Scientist: The target is the MPN domain of the UPF0758 protein VV1_0825 from Vibrio vulnificus. Its sequence is: ALTSPQHTKLYLSSMLRDRHREAFYVLFLDNQNRVIKDEVMFEGTIDAASVYPREVVKRALHYNAAALILAHNHPSGVAEPSQADRRITRRLSDALGLVDIRVLDHFVVGDGEVVSFAERGWI

The starting design is a 91-residue minibinder: NNNDNDSGGVRLSVNQQMRMVRKLIALLEAAESEEELDSIIDQARIIAGVVGMPRLKSVLRSVAREIARGRNERALAILRAFYRDLEREAQ

Here is the predicted structure of the unmutated complex.
Amino acid sequence: ALTSPQHTKLYLSSMLRDRHREAFYVLFLDNQNRVIKDEVMFEGTIDAASVYPREVVKRALHYNAAALILAHNHPSGVAEPSQADRRITRRLSDALGLVDIRVLDHFVVGDGEVVSFAERGWI
Amino acid sequence: NNNDNDSGGVRLSVNQQMRMVRKLIALLEAAESEEELDSIIDQARIIAGVVGMPRLKSVLRSVAREIARGRNERALAILRAFYRDLEREAQ
């Protein structure tokens, strides 16, 4: 169970840190913020051409999710989010918001560190 | 059954549709550039397809035309009129 931001970071690091390619990971949450399902949705360079809001919305509606937590890794080991990461997150938040699904955070996983968009004030 | 699966499980109630349109209006009101307006509309058209709102898809084509002509207030008026149509149907 993900009971705190620190537990979430540890969980995501364990899932994503050692991956050799970028992966876009989604935690689908219910109304009580319990994880219904988590999965890798996209692999390869994470950008506007590889992340599809239509597919994220479809999956979220399929699971009847109330909220999502997003994550992806940087194989370089550097967790600092790019401008592209920020734009993709805003795009997804806007799309999901139209159907009453909140994006609670986006974590970027590097080697030894994890950055939270929410802690940065970006969400 | 293929027909049932094409749109099953992603339909919105009338109240959910109204909230979606209200949120769309708010996003367009807050937009600070033509690029942002275009992006919001493109995403809204995609989501309208996912949730089976063909009338909204049609309305959004008209909204996009008005934005392209620089008539942002007319574009918003079109969406607000659609919202009122949904309100009447919810009665």

Where on the target does it sit?

Colleague: On a mostly helical surface. One stretch includes the target's Pro53, Arg54, Val57, Lys58 and Leu61, and another runs from Arg90 to Val99, with Asp100 in the loop beyond. All the structures and changes in binding here are predictions, not measurements.

Scientist: What does the substitution N72D do in the binder's helix 4?

Colleague: It leaves the prediction about level, so the starting sequence remains the working design. Neither Asn72 nor Asp72 has a lasting contact with the target. Far along the chain, the binder's Asp4 gains salt bridges to the target's Arg54 and Lys58, with no evident benefit.

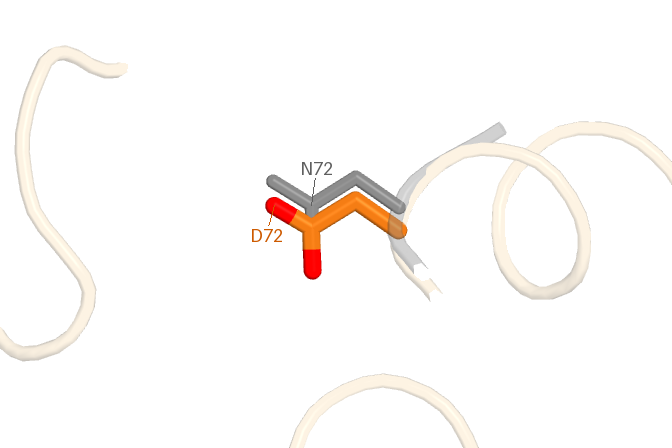
N72D is shown with the old side chain gray and the new one orange; target residues, blue in close-ups, are too distant to appear here. The close-ups each come from a single predicted structure, whose polar contacts are dashed; a bond that most other predictions lack is treated as absent in the text.

Scientist: How about I46Y, in helix 2?

Colleague: That is expected to hurt, and Ile46 stays. Both side chains rest against the target's Arg54. With tyrosine, the binder's Val50 loses touch with the target's Lys58, although helix 1 gains some packing. The larger ring may fit poorly here and disturb its neighbours.

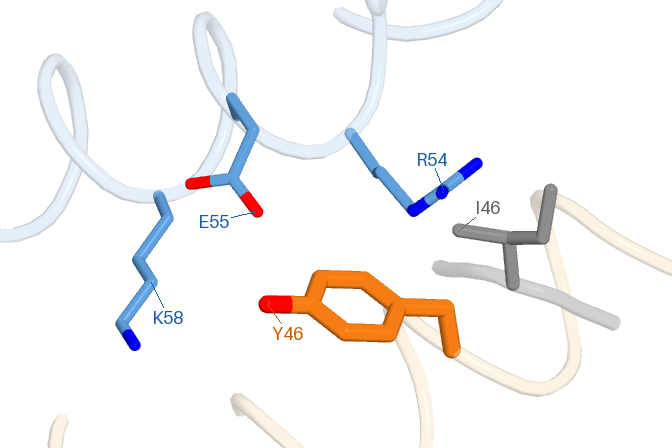
I46Y is shown with the target's Arg54, Glu55 and Lys58.

Scientist: And R19N, in helix 1?

Colleague: The design scores about the same, so Arg19 is retained. Its salt bridge to the target's Asp100 becomes a hydrogen bond from asparagine, and the binder's Leu27 picks up contact with the target's Leu98. A neutral polar partner for Asp100 seems adequate at this position.

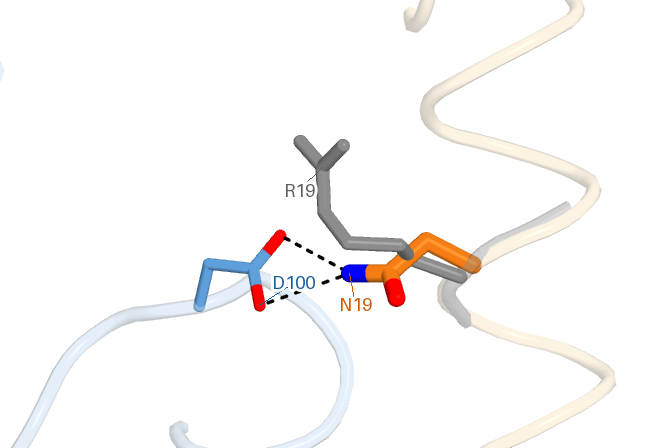
R19N appears beside the target's Asp100.

Scientist: What happens with M20Y, one residue along?

Colleague: It comes out ahead in the prediction and becomes the working design. Met20 lies against the target's Leu98, whereas Tyr20 spans both Leu98 and Val99. The broad, flat ring probably covers this hydrophobic patch more fully than the thin, flexible methionine does.

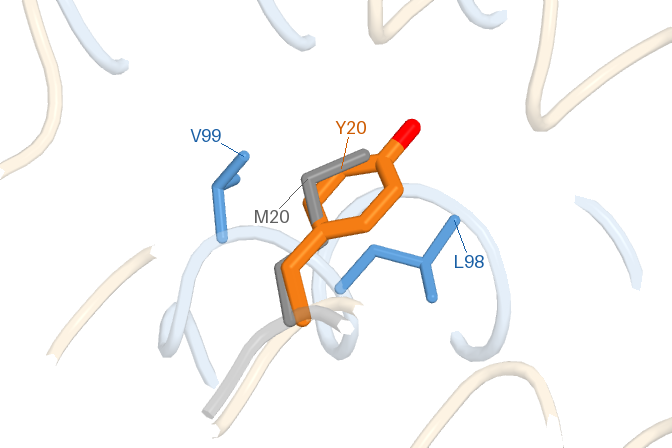
M20Y is shown with the target's Leu98 and Val99.

Scientist: What about Y20W at the same position?

Colleague: That design is far less likely to bind, by the model, so Tyr20 stays. Where tyrosine sits on the target's Leu98 and Val99, the tryptophan version cannot be placed reliably at all. Its fused rings may be too large for the space, though there are no dependable contacts to confirm that.

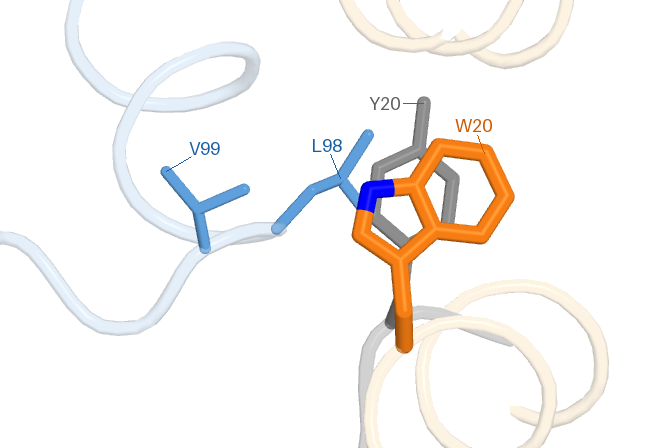
Y20W is drawn with the target's Leu98 and Val99.

Scientist: How does G8N fare, in the binder's N-terminal loop?

Colleague: It roughly ties with the working design and is not carried forward. Gly8 has no settled contact, and Asn8 only grazes the target's Lys58. Other contacts appear, including a salt bridge from the binder's Glu35 to the target's Arg87, without shifting the prediction.

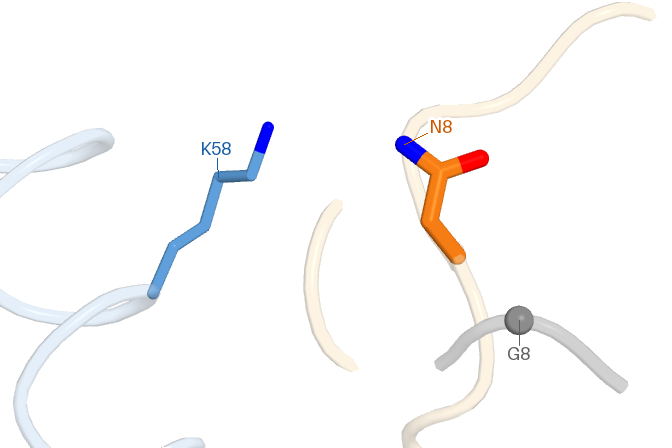
G8N is shown near the target's Lys58, with the old binder overlaid on the new pose.

Scientist: And E36Q, in helix 2?

Colleague: Predicted binding hardly moves, and Glu36 is kept. Glutamate forms a salt bridge with the target's Arg90, which the neutral glutamine merely brushes. Meanwhile, the binder's Gln43 and Ile47 gain packing against the target's Arg91 and Arg54, respectively. Either these compensate or the bridge is worth little, as is common for charge pairs exposed to water.

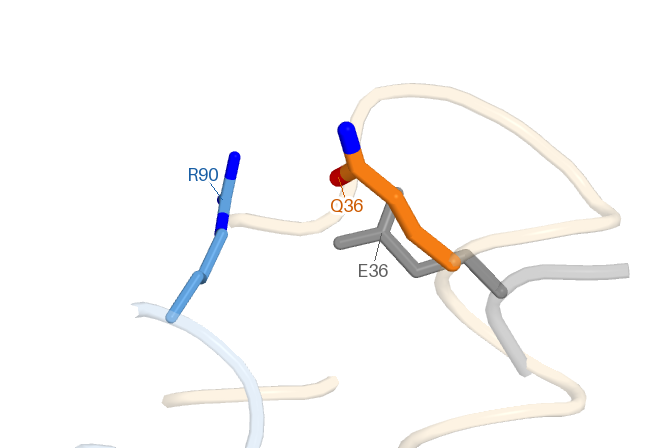
E36Q appears with the target's Arg90.

Scientist: What does S7P do, back in the loop?

Colleague: It makes no real difference to the prediction, so Ser7 remains. Neither serine nor the more rigid proline holds on to the target. The binder's Gln43 gains contact with the target's Arg91, while the bridge from Glu36 to the target's Arg90 disappears, again at no apparent net cost.

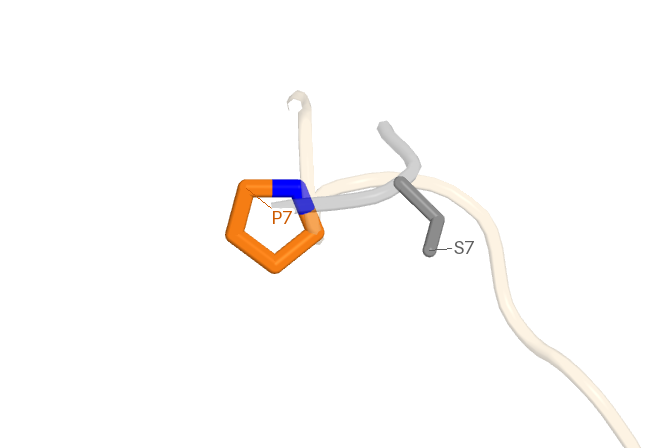
S7P is shown with no target residue near enough to draw.

Scientist: How about Y20L, in helix 1?

Colleague: It scores below the working design, which keeps Tyr20. Leucine meets the target's Leu98 but misses Val99, and the binder's Lys23 also loses its packing on Leu98. New loop contacts with the target's Lys58 and His62 do not make up for it. Taken together, the variants suggest a size window, with methionine and leucine covering too little and tryptophan being too bulky.

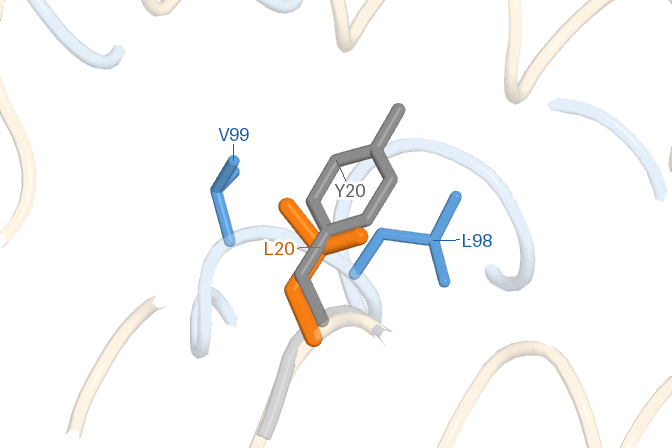
Y20L is shown with the target's Leu98 and Val99.

Scientist: And V10F, in the loop?

Colleague: The two designs come out about even, and Val10 stays. Valine touches the target's Leu61, and phenylalanine extends that contact to His62, while the binder's Glu36 loses its salt bridge. Reaching more of the target does not in itself improve predicted binding.

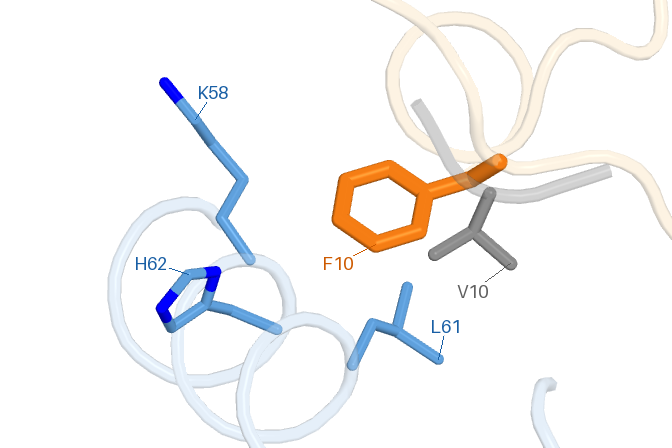
V10F is drawn with the target's Lys58, Leu61 and His62.

Scientist: What happens with I46D, in helix 2?

Colleague: This substitution is expected to help, and it joins Tyr20 in the working design. Like isoleucine, aspartate lies against the target's Arg54. The binder's Ile47 now reaches that arginine too, while Glu36 lets go of the target's Arg90. A small, negative side chain plausibly suits the positive surroundings of Arg54 and Lys58, although Asp46 makes no salt bridge in the model.

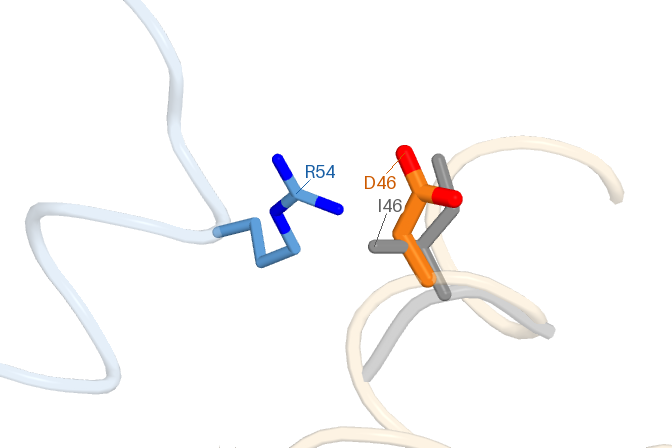
I46D appears beside the target's Arg54.

Scientist: How does L27K fare, in helix 1?

Colleague: It is expected neither to help nor to hurt, so Leu27 is retained. Leucine leans on the target's Asp94, and lysine turns that into a salt bridge, with contacts both gained and lost elsewhere. The charge attraction may only repay the lost packing and the cost of shedding water.

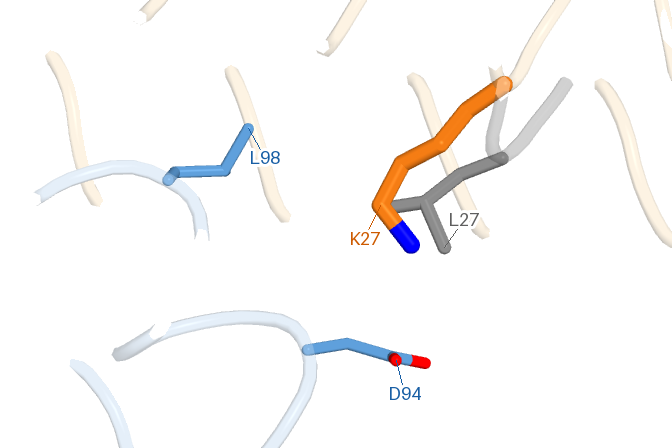
L27K is shown with the target's Asp94 and Leu98.

Scientist: And K23Y, a turn earlier in that helix?

Colleague: It comes out far behind in the prediction, and Lys23 stays. The lysine hydrogen-bonds to the backbone of the target's Gly97, lies along Leu98 and forms a salt bridge with Asp100. With tyrosine, the model finds no trustworthy arrangement of the complex. A flexible hydrocarbon stem with a positive tip seems to match this spot in a way that a rigid, neutral ring cannot.

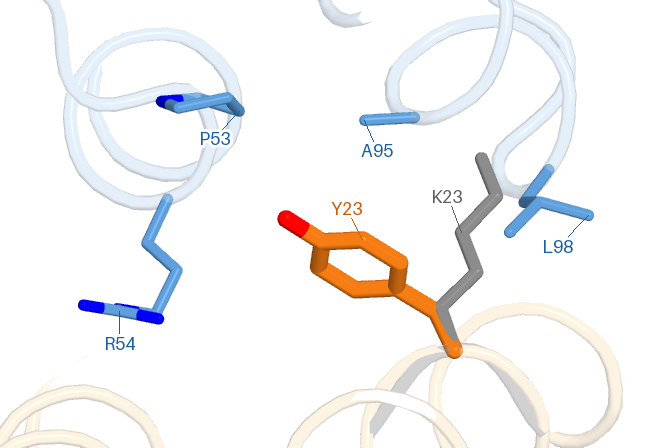
K23Y is shown with the target's Pro53, Arg54, Ala95 and Leu98, with the old binder overlaid on the new pose.

Scientist: What does I47L do, in helix 2?

Colleague: The design scores slightly below the working design, so Ile47 remains. Both isomers nestle against the target's Arg54, Val57 and Ala95. The binder's Gln43 loses contact with the target's Pro53, while Asp6 in the binder's loop gains interactions with Arg54, including a salt bridge. Isoleucine's branching may fit a little better, but the contacts do not settle it.

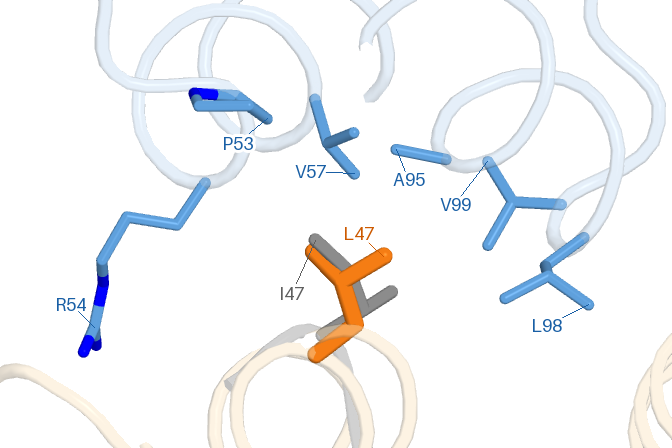
I47L is drawn among the target's Pro53, Arg54, Val57, Ala95, Leu98 and Val99.

Scientist: How about S7W, in the loop?

Colleague: The prediction is essentially unchanged, and Ser7 is kept. For all its size, tryptophan finds no more of a foothold than serine. The binder's Asp6 engages the target's His62 and Glu36 regains its bridge, while Ile47 slips away from the target's Arg54.

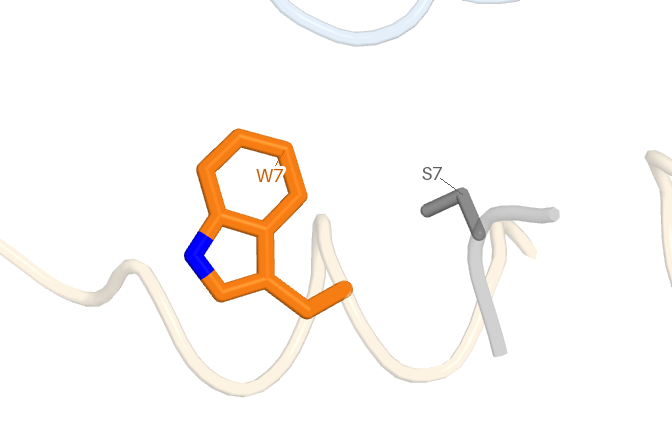
S7W is shown with the old binder overlaid on the new pose and no target residue close enough to draw.

Scientist: And D46Y, in helix 2?

Colleague: By the model, that design is much less likely to bind, so Asp46 stays. Tyrosine still touches the target's Arg54, but the binder's Val10 leaves the target's Leu61, and Gln43 loses its hold on the target's Arg91 and Ala95. New contacts near the binder's N-terminus do not rescue it. Tyrosine trails both isoleucine and aspartate here, which suggests that bulk is unwelcome and that losing the negative charge may add to the cost.

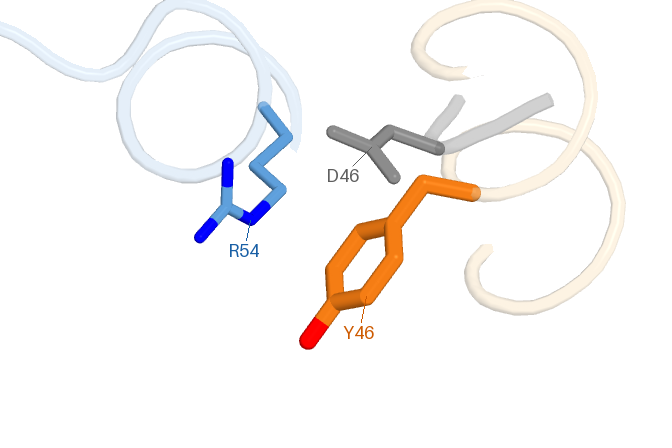
D46Y appears with the target's Arg54.

Scientist: What happens with Q43L, in the same helix?

Colleague: It scores slightly above the working design and is carried forward. Gln43 touches the target's Pro53 and Ala95 and hydrogen-bonds to the backbone of Arg91. Leucine gives up that bond but settles among Pro53, Arg91, Asp94 and Ala95. The binder's Ser39 also gains hydrogen bonding to Arg91, and Glu36 pairs with the target's Arg90 again. The small gain may reflect a nonpolar side chain fitting between proline, alanine and the carbon portions of the charged residues.

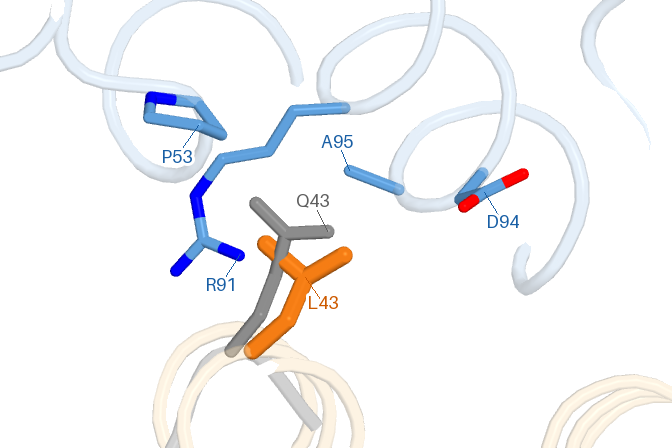
Q43L is shown with the target's Pro53, Arg91, Asp94 and Ala95.

Scientist: Which design is the best overall?

Colleague: The one carrying M20Y, Q43L and I46D. It comes out far ahead of the start in the prediction, and its interface is modelled with confidence. Its sequence is: NNNDNDSGGVRLSVNQQMRYVRKLIALLEAAESEEELDSIIDLARDIAGVVGMPRLKSVLRSVAREIARGRNERALAILRAFYRDLEREAQ

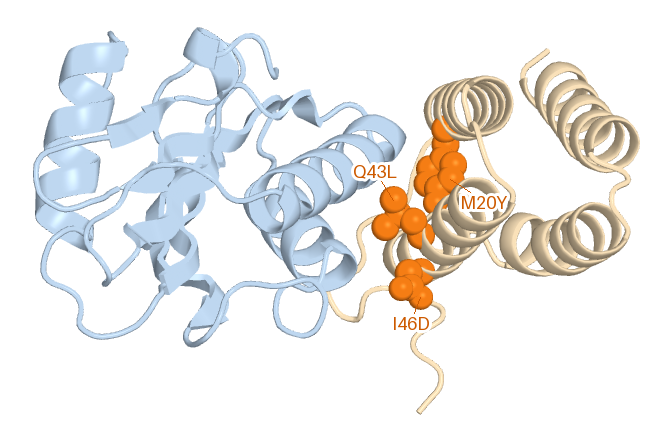
The whole final complex is shown with the target pale blue, the binder pale orange and the side chains that differ from the start as orange spheres.

Scientist: So what does this target want from a binder?

Colleague: The predictions favor an interface carried by two binder helices. On helix 1, they favor tyrosine at position 20, covering the target's Leu98 and Val99, and lysine at 23, reaching the target's Gly97, Leu98 and Asp100. On helix 2, they favor a small acidic residue at 46 beside the target's Arg54 and, more mildly, leucine at 43 and isoleucine at 47 against the nonpolar surface around the target's Pro53, Val57 and Ala95.

They disfavor leucine or tryptophan in place of Tyr20, and tyrosine at 23 or 46. Binder positions 19, 27 and 36 tolerate the alternatives tried, and the substitutions in the N-terminal loop and helix 4 bring no predicted gain. Side chains matched in size and charge to the centre of the site appear to matter more than extra salt bridges or loop contacts at its edges.